# Reading a Two-Helix Binder Against a PadR-Family Regulator

The target is a DNA-binding PadR family transcriptional regulator from Actinomycetes, and the sequence shown may be one domain of it.

Target sequence: MKQSDSDGLIRPVSVVVLGLLETTGPQTSYELWRNVELSVSYFWQVAKSQLYAEPQRLERAGLVTADQEDSGRRRRTYAITGAGRDALIDWLGRPPEPAQYHDPAMLRLFFTDAAPRLATPLARQRVRELTETLQFLEQPGLGGDQPSHRRVLSWGRLTVRADLAFWRSVLDDLEDGA

Starting binder sequence: SEIDETIVIIHQLMDLMLALYDEEESFEEQGDTRGARIAAAQWDLAFKREDAAQHRLKYLEAQQ

This is the structural model for those sequences.
């Protein structure tokens, strides 16, 4: 169920938009989506359609502005306002809620004794997925020039390497009897 | 120019995506799950077309 706008002016997707506009400057919705893919998506899931709709909502609330020439030849570019920066900083200053950890593969593994034949394909799939994720996270220049983005990327790399090592050990254990 | 034409296409696709997002929300509020699913699928198709137009634009700008 989508969260109602009446729950508050600033939602996590609002923070992603405002934060990227603050650190990277004016952007189109397409550029916001690209920047989320390169900087946020590995720890925070944002629907593409929300990234297109949220800047318009924030504009109506006065937290961003939109710039487009009357000729229709320039893309609609959003920029953070002073009010938007204040809202971003206020949100950043609040204590974070506890992280919610939901790992569907781990849940499946936890109960795999109910159907042991499913464990090997599960582990193979996770090794493939984590290998691909690690390759993405290890791209040169991925963290850009923002120290805080690089700090979080370091966490992402460490976390995926640990997960990959775990799932490889599971797969090795299961295949030792083959 | 091809650049100007591509930018117009991108704007039209972005407008369409925003309208489809609003349609999806409207269908969800009405409890029309089929309509919402169709609007979301149409949104995804429009996005693929915009993504292609953005790549085309990057190619054209690199040729200047």
């Amino acid at each position: 169920m989508k969260q109602s706008d009446s729950d508050g002016l600033i939602r996590p997707v609002s923070v992603v938009v405002l934060g990227l506009l603050e650190t990277t400057g004016p952007q189109t919705s397409y550029e916001l989506w690209r920047n989320v893919e390169l900087s946020v998506s590995y720890f925070w899931q944002v629907a593409k359609s929300q990234l297109y709709a949220e800047p318009q909502r924030l504009e109506r609330a006065g937290l961003v502005t939109a710039d487009q020439e009357d000729s229709g030849r320039r893309r609609r570019t959003y920029a953070i306002t002073g009010a938007g920066r204040d809202a971003l900083i206020d949100w950043l200053g609040r204590p974070p809620e506890p992280a919610q950890y939901h790992d569907p593969a781990m849940l499946r593994l936890f109960f795999t004794d109910a159907a042991p034949r499913l464990a090997t394909p599960l582990a193979r799939q996770r090794v493939r997925e984590l290998t691909e994720t690690l390759q993405f996270l290890e791209q040169p220049g991925l963290g850009g020039d923002q120290p805080s983005h690089r700090r979080v990327l370091s966490w992402g790399r460490l976390t995926v390497r640990a997960d990959l090592a775990f799932w490889r050990s599971v797969l090795d254990d299961l295949e030792d009897g083959a | 120019s091809e650049i100007d034409e591509t930018i117009v296409i991108i704007h039209q696709l972005m407008d369409l995506m925003l309208a489809l997002y609003d349609e999806e929300e409207s269908f969800e509020e009405q409890g029309d799950t089929r309509g919402a699913r169709i609007a979301a699928a149409q949104w995804d198709l429009a996005f693929k077309r915009e993504d292609a137009a953005q790549h085309r634009l990057k190619y054209l700008e690199a040729q200047q």

Every structure and every effect on binding described here comes from a prediction model, not from a laboratory measurement.

## Helix 2 beside Y30 and Y52

What happens when the starting design, our first reference, takes E to K at position 50, in helix 2?

Prediction: the variant ranks far lower than the reference. In the reference, binder E50 packs against the target's Y30 and Y52 and hydrogen-bonds to Y52. With K50 the model settles on no reliable placement, so there are no new contacts to compare. The edit swaps a negative side chain for a positive one, and that reversal probably suits this spot poorly, with several target arginines in the site. The reference changes only when a variant ranks higher, so E50 stays.

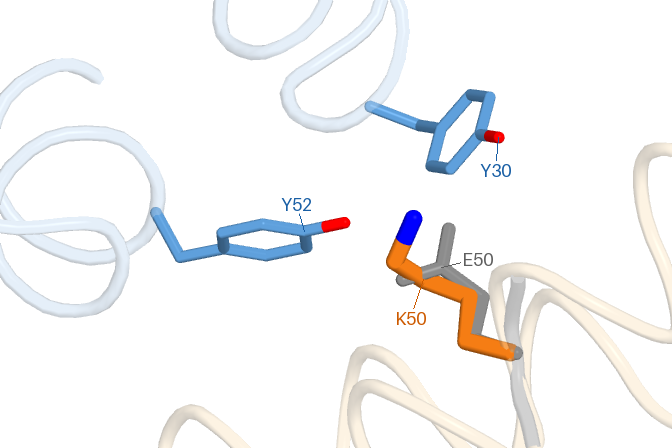
The E to K edit at binder position 50, laid onto the earlier design's pose, with the old side chain in gray, the new one in orange and target residues Y30 and Y52 in blue. Dashes in these pictures mark polar contacts in a single prediction; a bond that most other predictions lack is treated as absent in the text.

## From the G72–R76 loop to W33

What if two edits arrive together: H to T at position 11 in helix 1, and Q to K at position 54 in helix 2?

Prediction: this variant scores far below the reference. Binder H11 touches the target's G72, R74 and R75 and hydrogen-bonds to the backbone of all three, while binder Q54 packs on the target's Y30. Neither replacement can be placed with confidence. T is smaller than H and may reach the loop less well, and K adds positive charge, but the pair cannot be separated here. The reference keeps H11 and Q54.

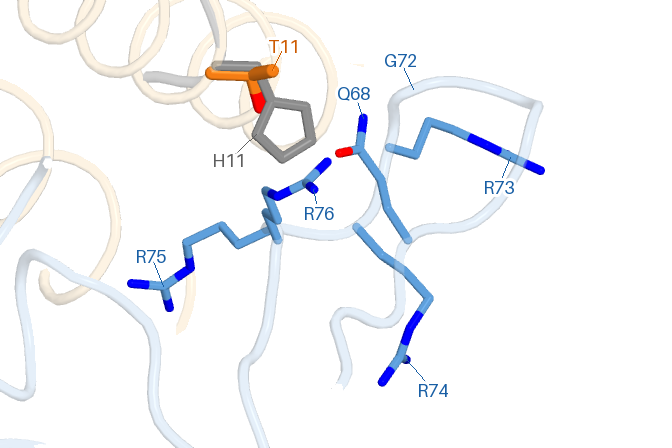
The H to T edit at binder position 11, laid onto the earlier design's pose, with target residues Q68, G72, R73, R74, R75 and R76.

How does the reference respond to F to Y at position 47 and Q to E at position 54, both in helix 2?

Prediction: predicted affinity is far lower. Binder F47 lies against the target's W33, K48 and Y52, and Q54 against Y30. The variant yields no dependable pose. Y keeps the aromatic ring of F but adds a polar hydroxyl, which may be unwelcome in this largely aromatic setting. The edit at 54 could equally be involved, so neither takes the blame alone, and neither is carried forward.

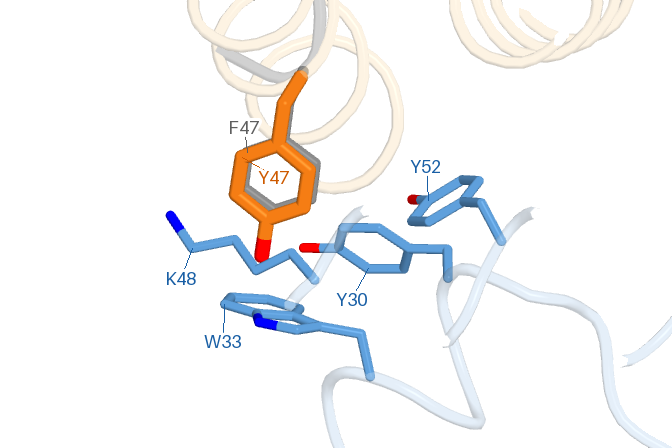
The F to Y edit at binder position 47, laid onto the earlier design's pose, with target residues Y30, W33, K48 and Y52.

Now a small step: what does E to D at position 25, in helix 1, do?

Prediction: the variant ranks far lower, a large effect for an edit that keeps the charge and only shortens the side chain. Binder E25 has no steady contact with the target in the reference, and the model finds no trustworthy pose for D25. The contacts do not explain this result. E25 remains in the reference.

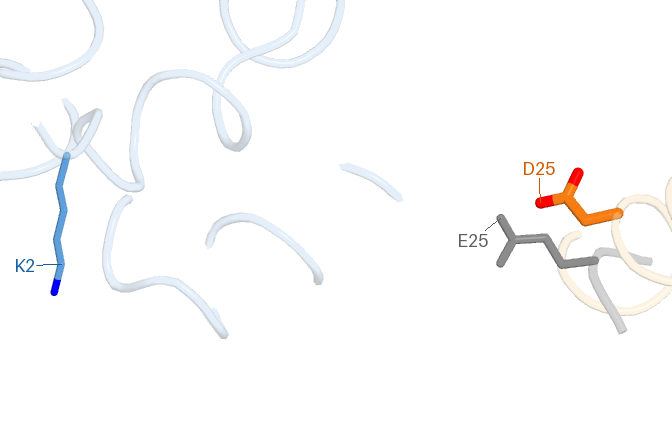
The E to D edit at binder position 25, with target residue K2.

Back in helix 2, what follows from F to D at position 47 together with Q to S at position 54?

Prediction: the variant scores far below the reference. As before, F47 packs on the target's W33, K48 and Y52, and Q54 on Y30; with D47 and S54, the binding pose is lost to the model. D replaces a large nonpolar ring with a small charged group, which plausibly gives up the packing against W33 and Y52. S54 is also shorter than Q, so its share stays unknown. The reference is unchanged.

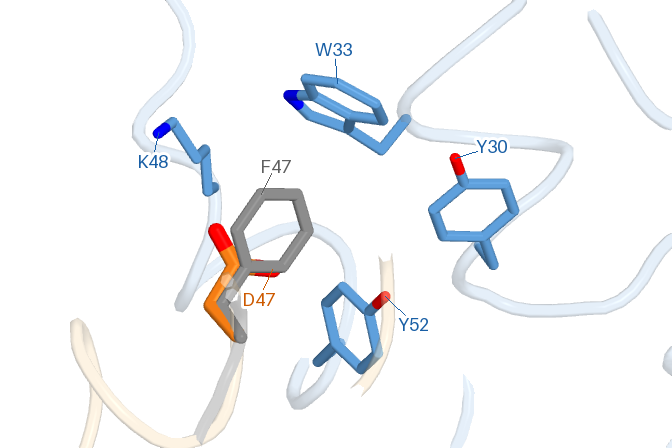
The F to D edit at binder position 47, laid onto the earlier design's pose, with target residues Y30, W33, K48 and Y52.

## Helix 1 along the arginine loop

Position 11 in helix 1 returns, this time alone: what does H to N do?

Prediction: the variant ranks far higher and becomes the new reference. Binder H11 had packed on and hydrogen-bonded to the backbone of G72, R74 and R75 in the target; N11 shows a hydrogen bond to the backbone of R74 only. Elsewhere, binder I7 gains packing on the target's R75, and binder L18 loses its contact with Y52. N is a compact, neutral side chain that can still hydrogen-bond, which may suit the loop, yet the contacts alone do not account for so large a gain. From here on, the reference carries N11.

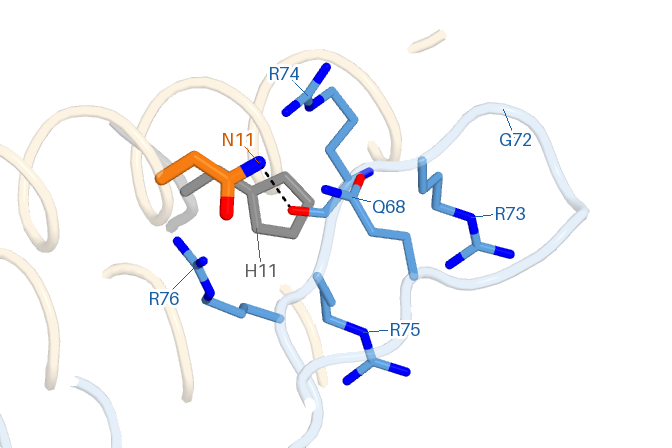
The H to N edit at binder position 11, with target residues Q68, G72, R73, R74, R75 and R76.

With N11 in place, what do N to Q at position 11 and L to H at position 18, both in helix 1, do together?

Prediction: predicted affinity is far lower. Binder N11 holds the backbone of the target's R74, and L18 packs on the target's A53. Neither Q11 nor H18 appears in a pose the model trusts. Q has the same amide as N on a longer side chain, and H is more polar than L; either change could matter, and this variant cannot say which. N11 and L18 stay.

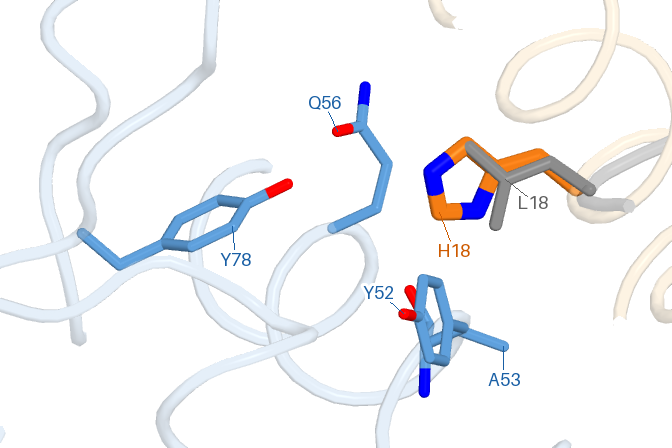
The L to H edit at binder position 18, with target residues Y52, A53, Q56 and Y78.

Further along the same helix, what does I to R at position 7 do?

Prediction: the variant ranks far below the reference. Binder I7 packs on the target's R73, R74 and R75, and R7 leaves the model without a convincing arrangement. Placing a positive side chain beside three positive ones likely brings repulsion, where I offers a neutral, nonpolar surface. The reference retains I7.

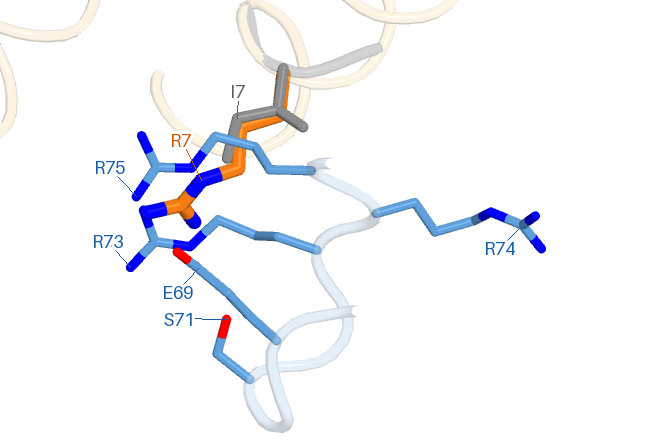
The I to R edit at binder position 7, laid onto the earlier design's pose, with target residues E69, S71, R73, R74 and R75.

What if the loop is offered a negative charge instead, with N to E at position 11, alongside I to T at position 3, also in helix 1?

Prediction: the variant scores far below the reference, although this time a pose can be read. Binder E11 packs on the target's R73, R74 and R75 and hydrogen-bonds to the backbone of R74 and R75, more than N11 manages. Position 3 has no steady target contact before or after. Meanwhile I7 loses its packing on R75, and binder D51 loses its packing on the target's Y30. Those losses may contribute, but the local contacts at position 11 point the other way, so the result is not really explained. Neither edit is kept.

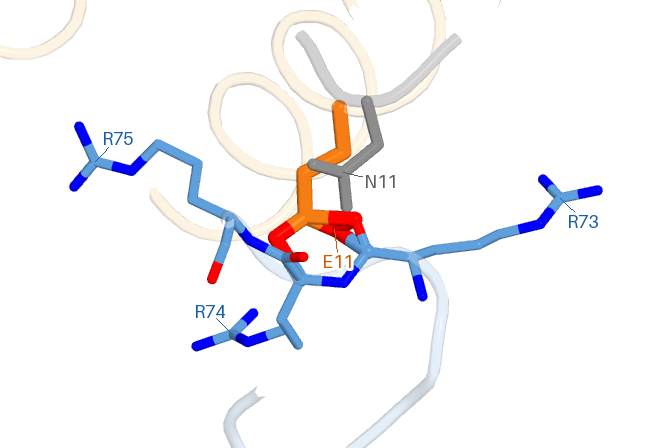
The N to E edit at binder position 11, with target residues R73, R74 and R75.

## Helix 2 across the target's helices

How much does the reference depend on the larger ring at position 43, in helix 2, when W becomes F?

Prediction: the variant scores about level with the reference, so the reference is left as it is. Binder W43 packs on the target's K48, S49 and Y52; F43 keeps S49 and Y52 but lets go of K48. In helix 1, L18 trades its contact with A53 for one with Y52. Both side chains are aromatic and largely nonpolar, which may be why the exchange costs so little.

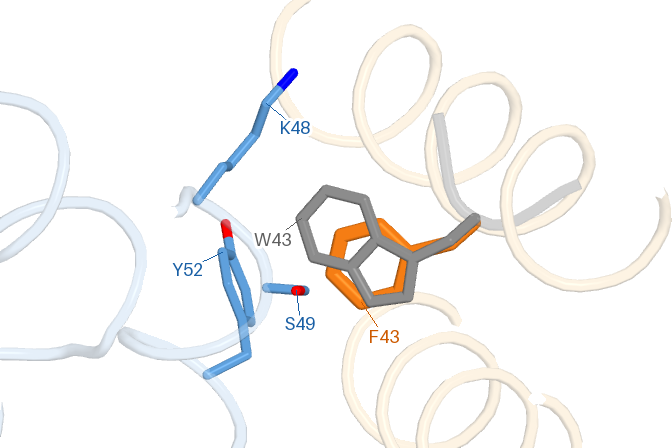
The W to F edit at binder position 43, with target residues K48, S49 and Y52.

Position 50 again, now without adding a positive charge: what does E to T do?

Prediction: the variant ranks far lower. Binder E50 packs on the target's Y30 and Y52 and hydrogen-bonds to Y52, and for T50 the model offers nothing reliable. T is shorter than E and carries no charge. Since K50 also fared badly, the negative charge of E looks like the feature that matters, though this remains an inference. E50 stays.

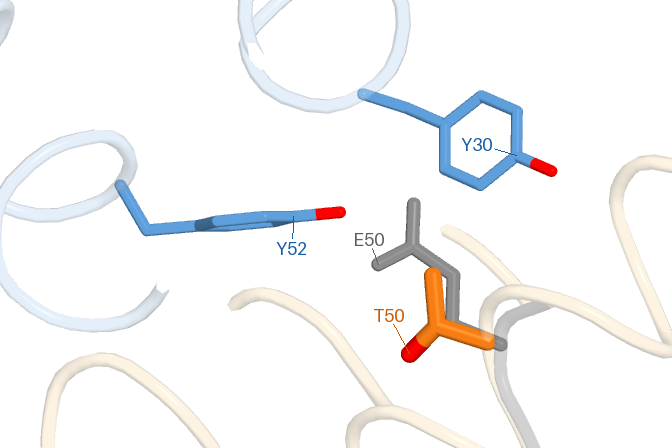
The E to T edit at binder position 50, laid onto the earlier design's pose, with target residues Y30 and Y52.

Next door, what does D to K at position 51 do?

Prediction: predicted affinity is far lower. Binder D51 hydrogen-bonds to the target's Y30 and packs on it, whereas K51 comes without a confident placement. K is longer than D and reverses its charge, so it probably cannot stand in for D beside Y30. The reference keeps D51.

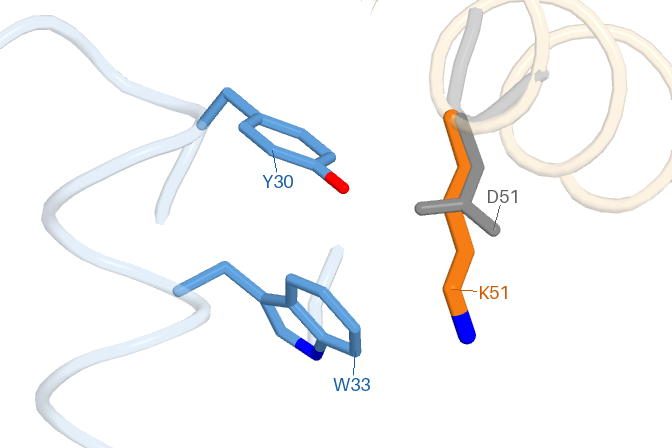
The D to K edit at binder position 51, laid onto the earlier design's pose, with target residues Y30 and W33.

Toward the end of helix 2, what happens with Q to A at position 54 and E to D at position 61?

Prediction: the variant ranks far below the reference. Binder Q54 packs on the target's Y30, while E61 makes only marginal contact with the target's R75. The model cannot settle how the edited binder sits. A54 is small and nonpolar and would offer Y30 less surface, which may hurt, but the second edit prevents a firm reading. Both original residues remain.

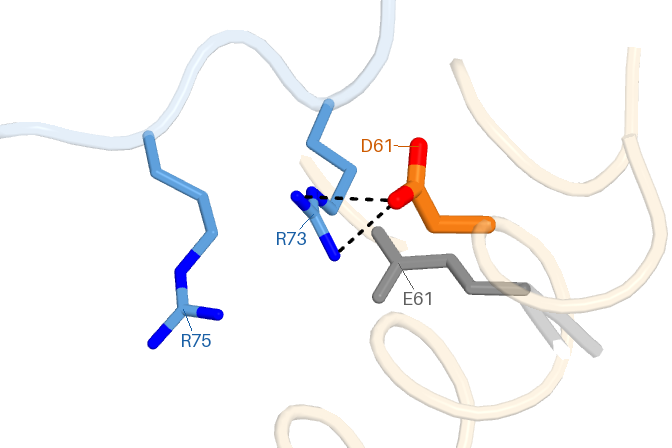
The E to D edit at binder position 61, with target residues R73 and R75.

## The middle of both helices

What do M to E at position 14, in helix 1, and Q to E at position 54, in helix 2, do as a pair?

Prediction: the variant ranks higher, a plain improvement, and becomes the reference. Binder M14 had packed on the target's R76; E14 instead forms a salt bridge with R75. E54 keeps the packing on Y30 that Q54 had and adds its own salt bridge to R75. Binder E50 gains one to R75 as well, and binder I10 now packs there. Negative side chains gathering around a positive arginine offer a natural reason, though the two edits are not tested apart. E14 and E54 are both carried forward.

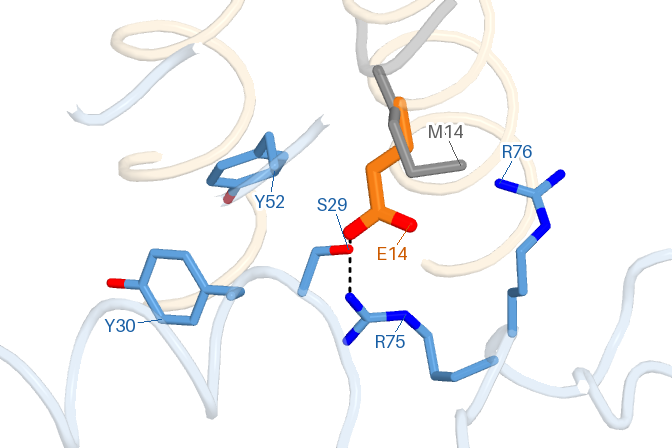
The M to E edit at binder position 14, with target residues S29, Y30, Y52, R75 and R76.

On this updated reference, what does W to Q at position 43 do?

Prediction: the variant scores far below the reference. Binder W43 packs on the target's K48, S49 and Y52, while Q43 only grazes S49. Other contacts appear: E14 and L18 of the binder pack on the target's Y52, and binder D44 forms a salt bridge with K48. They do not make up the difference. Q is polar and has no ring, so the likely loss is the aromatic surface that F43 preserved. W43 stays.

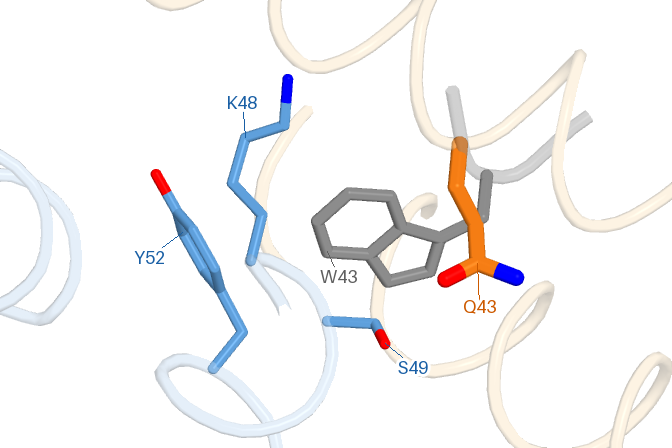
The W to Q edit at binder position 43, with target residues K48, S49 and Y52.

What if helix 1 takes E to R at position 28 while helix 2 takes E to K at position 50?

Prediction: predicted affinity is far lower, and the reference stands. Binder E28 lies only loosely near the target's K2. E50 now does more than before: it packs on Y30 and Y52, hydrogen-bonds to Y52 and forms a salt bridge with R75. No dependable pose emerges for the variant. Both edits put positive charge where the target is also positive, a likely source of trouble. K50 alone was already far worse in the starting design, but the share of R28 is unresolved.

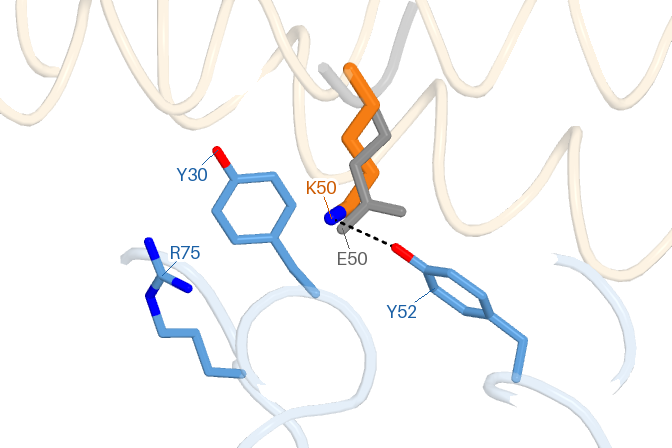
The E to K edit at binder position 50, with target residues Y30, Y52 and R75.

## What this target wants from a binder

The best design overall is the last reference, which differs from the start by N11, E14 and E54 and is predicted to rank far higher.

Final binder sequence: SEIDETIVIINQLEDLMLALYDEEESFEEQGDTRGARIAAAQWDLAFKREDAAEHRLKYLEAQQ

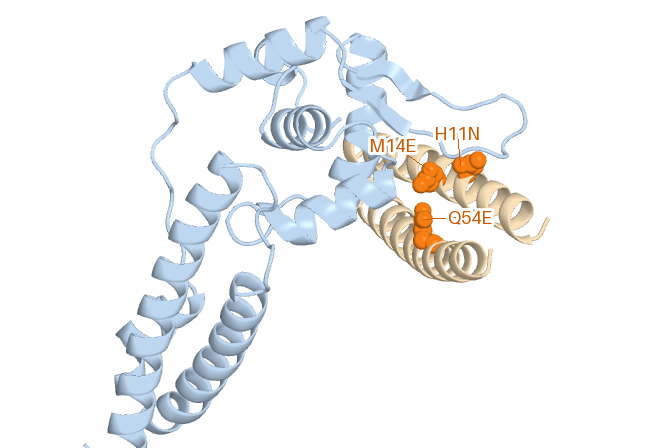
The whole final complex, with the target in pale blue, the binder in pale orange and the side chains that differ from the start as orange spheres.

The predictions favor a binder with two kinds of surface. Toward the target's Y52, W33, K48 and S49, helix 2 wants aromatic side chains. At position 43, W and F serve about equally, while Q does not. At position 47, F is the safe choice; Y and D both fare badly, but only alongside edits at 54.

Toward Y30 and the arginines, the predictions favor negative side chains at chosen positions. E50 is the clearest case, since both K and T are far worse there. D51 should not become K. E14 and E54 help as a pair around R75, but E54 accompanies a far worse result when F47 is also changed, so its own value is open.

Negative charge is not a cure-all. At position 11, N is favored over H for reaching the loop backbone, and E fares far worse in company with an edit at position 3. T and Q at position 11 also fail, each with a partner edit. At position 7, nonpolar I suits the arginines and R does not. L18 is best left alone, although H was tried there only with another edit.

Above all, the predictions advise against adding K or R to the binder surface facing these arginines, and against trading away the aromatic contacts of helix 2. They also counsel caution where contacts look unimportant: E25 touches nothing steadily, yet even D is predicted to be far worse there, for reasons the contacts do not show.